User: A histidine in a proline-rich loop marks this site on the polyketide synthase dehydratase domain-containing protein from Xanthomonadaceae.

Target: MTDFTIPADHPCLPGHFPGQPIVPGVVVLDRVLAAIEARYGALGALRMPQVKFLQPLLPEQTARIELQPAADAPDAPPRWRFRVLRDDILIASGEVHPECRASAEAPAG

Starting minibinder: SKEEEKEVKEFVKNFEKEAKELIKEILKLAKEKGVKISEEKLLEMLEVHVRIFRRFAGKIIFKENPEVAKLLKESHDYFFNYLKKLKEKLQ

How do they meet?

Reply: The binder's second and third helices lie against the target's His16 loop and its helix running from Gly25 through Glu37. The loop connecting those binder helices follows the target's Leu46 to Met48. All structures and changes in binding here come from prediction, not measurement. Each trial mutates the template, meaning the best binder so far.

User: The first trial is Ile52→Leu, in the second helix, where isoleucine rests on the target's Val26. What happens?

Reply: Predicted affinity is about the same, so the starting design remains the template. Leucine leans on the target's Asp30 instead, apparently an even trade for a similarly sized hydrophobic side chain.

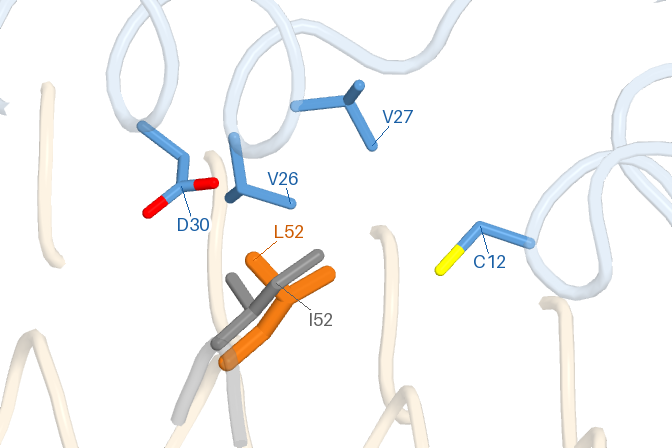
Ile52→Leu near the target's Val26 and Asp30, with the old side chain gray, the new one orange and target residues blue. These views use one predicted model apiece and draw its polar contacts as dashes; the text goes by what most predictions agree on, which may be fewer bonds.

User: Val68, in the third helix, sits against the target's Met48. What about Val68→Met?

Reply: Predicted affinity is much lower. Methionine reaches the target's Leu29 instead, and despite new contacts elsewhere, the binder's Lys59 and Ile60 stop packing against the target's Leu46. The longer side chain may push the connecting loop out of place.

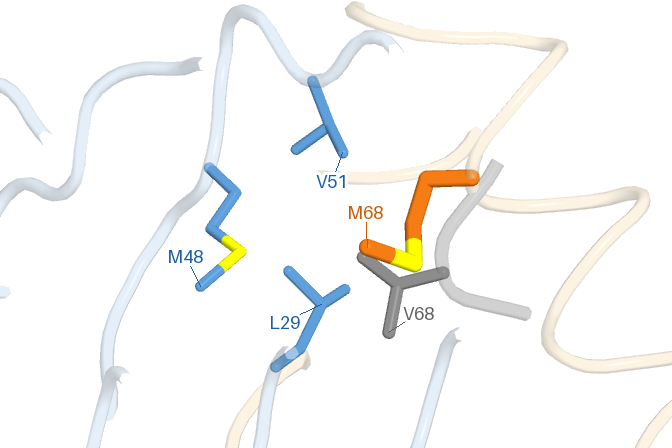
Val68→Met with the target's Leu29, Met48 and Val51.

User: Its neighbor Glu67 only grazes the target's Val51. How does Glu67→Gly fare?

Reply: It gives a much lower predicted affinity. Glycine makes no lasting contact, and the binder's Tyr82 leaves the target's Gly15. These small changes explain little, but glycine's flexibility could destabilize the third helix.

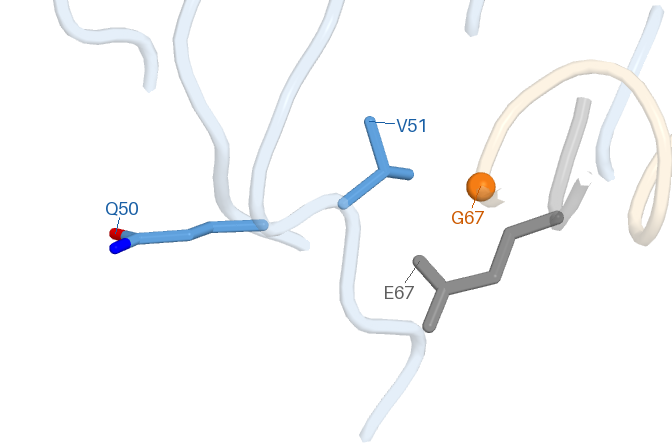
Glu67→Gly beside the target's Gln50 and Val51.

User: Farther along that helix, Tyr82 covers the target's Pro14 and Gly15. And Tyr82→Thr?

Reply: Predicted affinity is lower. Threonine still touches Pro14 and hydrogen-bonds to the backbone of both residues. Those bonds probably cannot replace a broad ring lying against the loop.

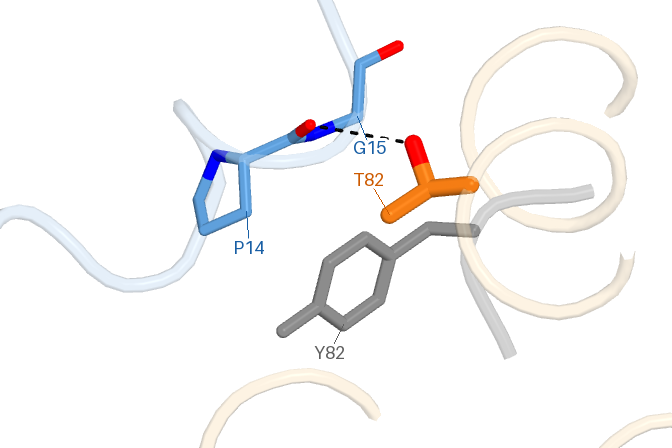
Tyr82→Thr with the target's Pro14 and Gly15.

User: Back at the valine against the target's Met48, what does Val68→Gln do?

Reply: Here predicted affinity is far lower. Glutamine keeps touching Met48 and bonds to its backbone, but the binder's Phe56 loses the target's Asp30 and Leu33, and Lys59 no longer packs against Leu46. Both longer replacements disturb nearby packing, suggesting room only for something compact.

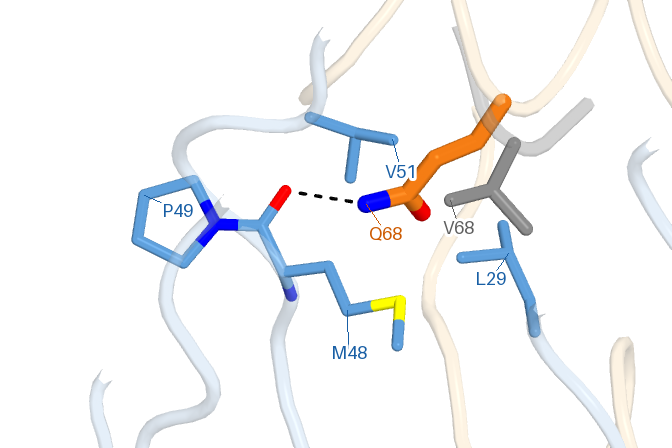
Val68→Gln among the target's Leu29, Met48, Pro49 and Val51.

User: Next come Phe56→Tyr and Ile61→Met together. Phe56, in the second helix, nestles against the target's Leu29, Asp30 and Leu33. Ile61, in the connecting loop, touches the target's Glu99 and shares a backbone hydrogen bond with Leu46.

Reply: The pair has lower predicted affinity. Tyrosine bonds to the target's backbone at Val26 and Asp30 and trades Leu33 packing for Val26. Methionine loses the backbone bond and only brushes the target. Either mutation could be responsible.

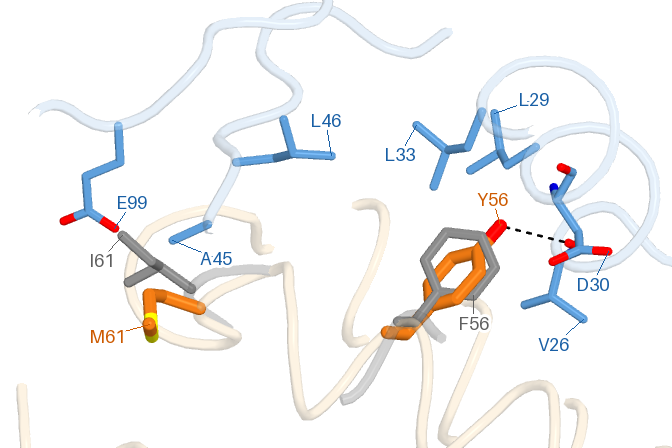
Phe56→Tyr and Ile61→Met with the target's Val26, Leu29, Asp30, Leu33 and Leu46.

User: What about Phe56→Tyr alone, at that same patch?

Reply: Predicted affinity is much lower. The backbone bonds form again, and this time the ring packs against the target's Val26 and Leu33, losing Leu29 and Asp30. Burying a hydroxyl in this largely hydrophobic patch may cost more than its bonds return. The contacts don't explain why the pair suffers less.

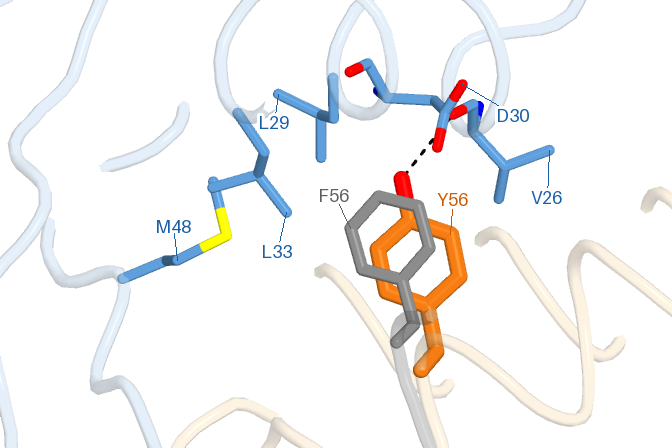
Phe56→Tyr among the target's Val26, Leu29, Asp30 and Leu33.

User: Lys70, in the third helix, has no regular contact with the target. Does Lys70→Glu matter?

Reply: Predicted affinity is essentially unchanged, and the template stays. Glutamate also stays clear of the target, which probably makes the charge reversal harmless.

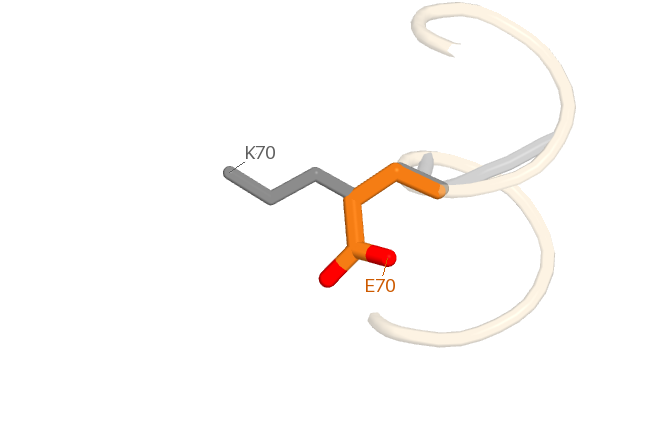
Lys70→Glu, with no target residue close enough to draw.

User: Now take Glu64→Lys with Tyr82→Phe. Glu64, in the connecting loop, lies against the target's Arg47 and near the like-charged Glu99, while Tyr82 covers Pro14 and Gly15.

Reply: Together they leave predicted affinity lower. Lysine forms a salt bridge with Glu99 but abandons Arg47. Phenylalanine keeps Pro14 and swaps Gly15 for Phe17, while the binder's Tyr78 loses the target's His16 and Phe17. The lost contacts may outweigh the bridge, though neither mutation can be singled out.

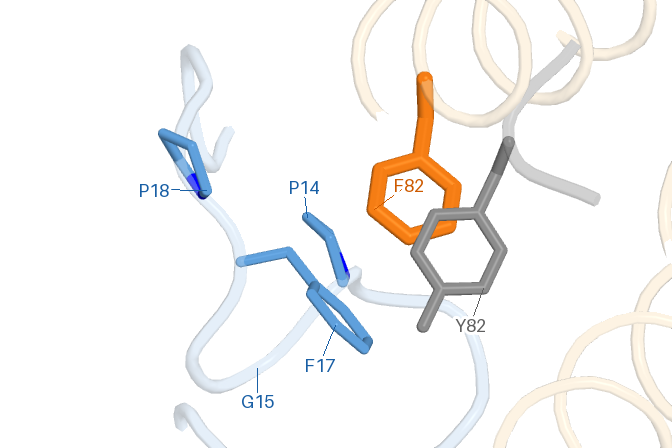
Tyr82→Phe with the target's Pro14, Gly15 and Phe17.

User: And Glu64→Asn alone, between the target's Arg47 and Glu99?

Reply: Predicted affinity comes out lower. Asparagine makes no consistent target contact. Both replacements give up Arg47, so glutamate's fit against that positive side chain probably matters more than repulsion from Glu99.

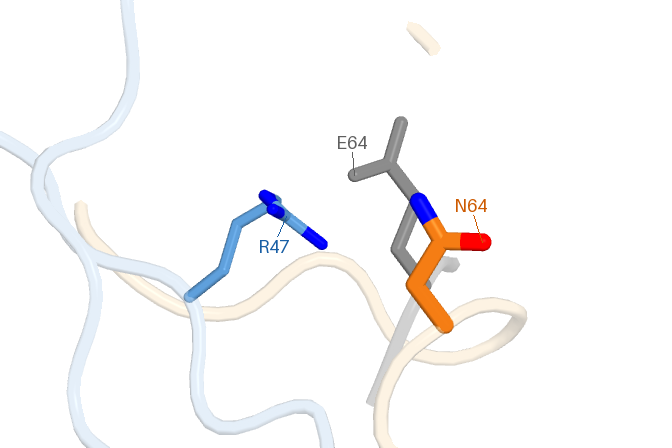
Glu64→Asn beside the target's Arg47.

User: Another trial combines Phe56→Tyr, at the target's Leu29 and Leu33 patch, with Leu72→Gln, in the third helix, where leucine touches the target's Val26. The result?

Reply: Lower predicted affinity. Tyrosine makes the same backbone bonds but packs only against Val26, which glutamine hardly reaches. Added polarity seems ill-suited to this surface, although the loss is smaller than with tyrosine alone, so glutamine's own effect is unclear.

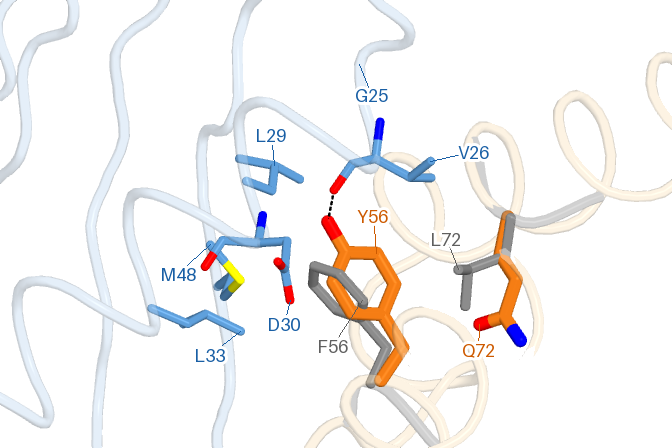
Phe56→Tyr and Leu72→Gln with the target's Val26, Leu29, Asp30 and Leu33.

User: What about Met45→Leu with Glu67→Tyr? Met45, in the second helix, contacts the target's Pro11 and Pro14, and Glu67 skims Val51.

Reply: This combination has lower predicted affinity. Leucine keeps both prolines, and tyrosine packs against the target's Val51 and Phe53. However, the binder's Asn65 leaves the target's Arg47, and Val68 leaves Met48. The bulky ring might displace these neighbors, but its effect isn't isolated.

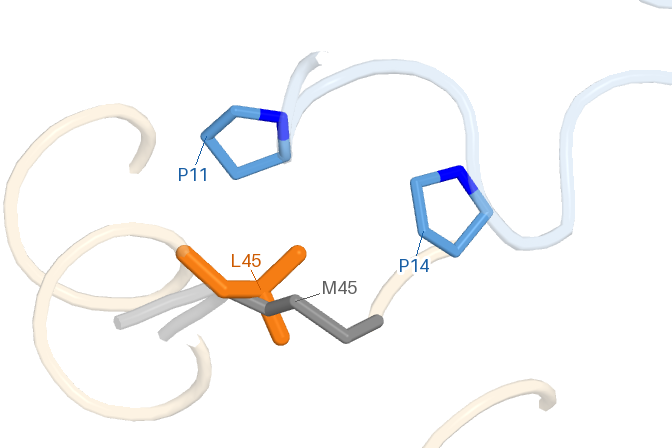
Met45→Leu against the target's Pro11 and Pro14.

User: Then there is Met45→Gln, at the same prolines, with Arg51→Tyr. Arg51, also in the second helix, has no persistent target contact.

Reply: Predicted affinity is higher, and both mutations enter the template. Glutamine retains the prolines, tyrosine packs against and hydrogen-bonds to the target's Asp30, and the binder's Val48 gains the target's Cys12. The added contacts plausibly help, though the credit cannot be divided between the mutations.

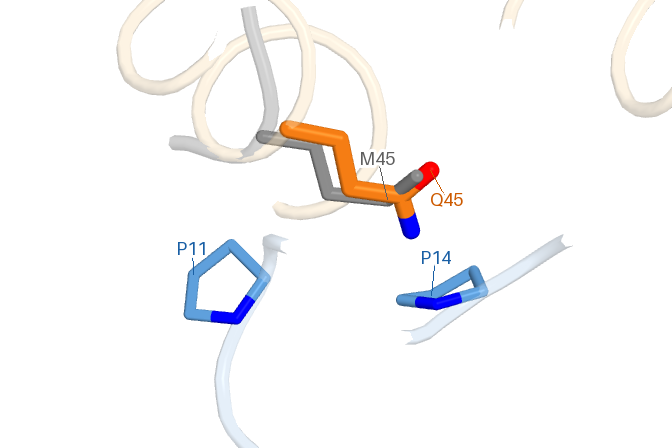
Met45→Gln against the target's Pro11 and Pro14.

User: In this template, Ile52 touches the target's Val26 and Asp30. How does Ile52→Leu do now?

Reply: There is no real change in predicted affinity, so isoleucine stays. Leucine contacts the target's Val27 and Asp30, while the binder's Phe56 picks up Val26, perhaps compensating for the shift.

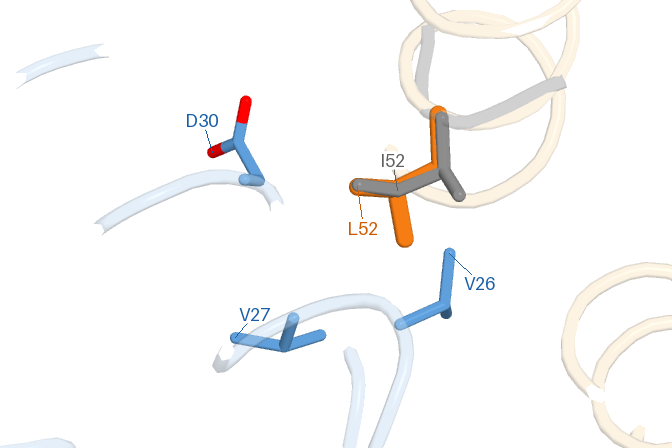
Ile52→Leu with the target's Val26, Val27 and Asp30.

User: Tyr78, in the third helix, now bonds to the target's Cys12 backbone and packs against Gly15, His16 and Pro24. What does Tyr78→Ala do?

Reply: It yields higher predicted affinity and joins the template. Alanine touches only His16. The binder's Phe56 gains the target's Val26, while Gln45 loses Pro14 and Tyr82 loses Gly15. The contacts don't account for the gain; possibly the large ring crowds the histidine loop.

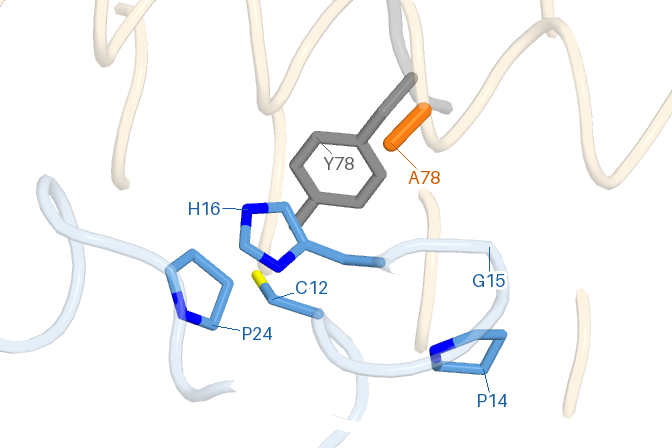
Tyr78→Ala with the target's Cys12, Gly15, His16 and Pro24.

User: Leu71, in the same helix, rests on the target's Gly25 and Phe53. And Leu71→Arg?

Reply: Predicted affinity holds about level, so leucine is kept. Arginine loses Gly25 but retains Phe53, presumably through its long hydrocarbon stem. New contacts elsewhere, including a salt bridge from the binder's Glu64 to the target's Arg47, may offset the loss.

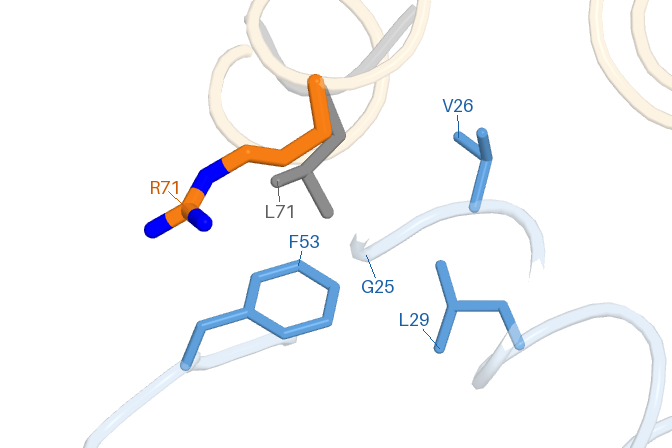
Leu71→Arg near the target's Gly25 and Phe53.

User: Asn65, in the connecting loop, hydrogen-bonds to the target's Met48 backbone. What about Asn65→Ser?

Reply: Predicted affinity is higher, and serine is carried forward. It keeps that bond and also packs against Met48. The binder's Ile61 recovers its backbone bond to the target's Leu46, and both Ile61 and Glu64 settle against Arg47. The smaller side chain probably lets the two loops sit closer.

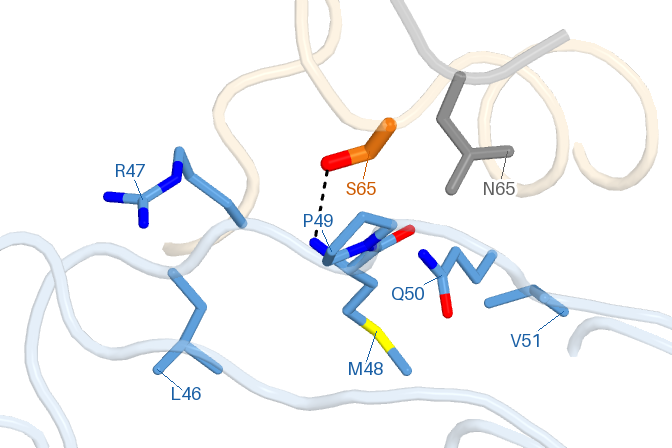
Asn65→Ser beside the target's Leu46, Arg47 and Met48.

User: Which design is best overall?

Reply: The one carrying Met45→Gln, Arg51→Tyr, Asn65→Ser and Tyr78→Ala. Its predicted affinity is much higher than the starting design's, and its interface is modelled with confidence.

Final binder: SKEEEKEVKEFVKNFEKEAKELIKEILKLAKEKGVKISEEKLLEQLEVHVYIFRRFAGKIIFKESPEVAKLLKESHDAFFNYLKKLKEKLQ

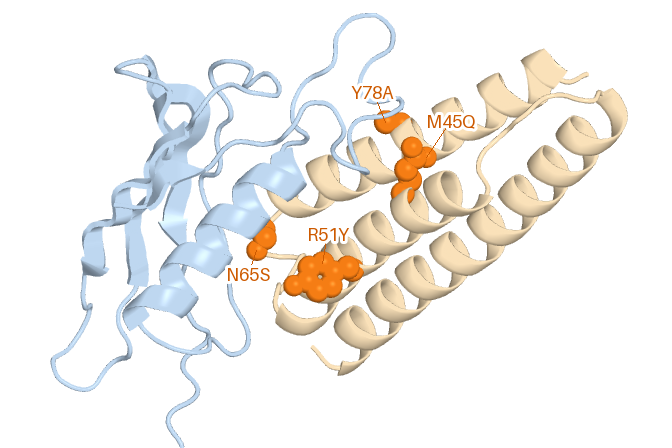
The whole final complex, with the target pale blue, the binder pale orange and side chains that differ from the start as orange spheres.

User: So what does this target want from a binder?

Reply: The predictions favor a hydrophobic center: Phe56 against the target's Val26, Leu29 and Leu33, compact Val68 against Met48, and isoleucine or leucine at binder position 52. Alongside, the binder's Arg55 forms salt bridges with the target's Asp30 and Glu37, and Lys59 with Glu37, though neither binder residue is varied.

In the connecting loop, they favor Ile61's backbone bond to the target's Leu46, acidic Glu64 against Arg47, and small, polar Ser65 at Met48. Facing the histidine loop, they prefer little Ala78 and broad Tyr82. Gln45 and Tyr51 are supported only as a pair, and Tyr51's bond to the target's Asp30 is absent from the final model.

They disfavor a hydroxyl on the ring at binder position 56, longer side chains at 68, glycine at 67, threonine at 82, and giving up the acid at 64. Extra hydrogen bonds that come at the expense of packing tend to go with lower predicted affinity.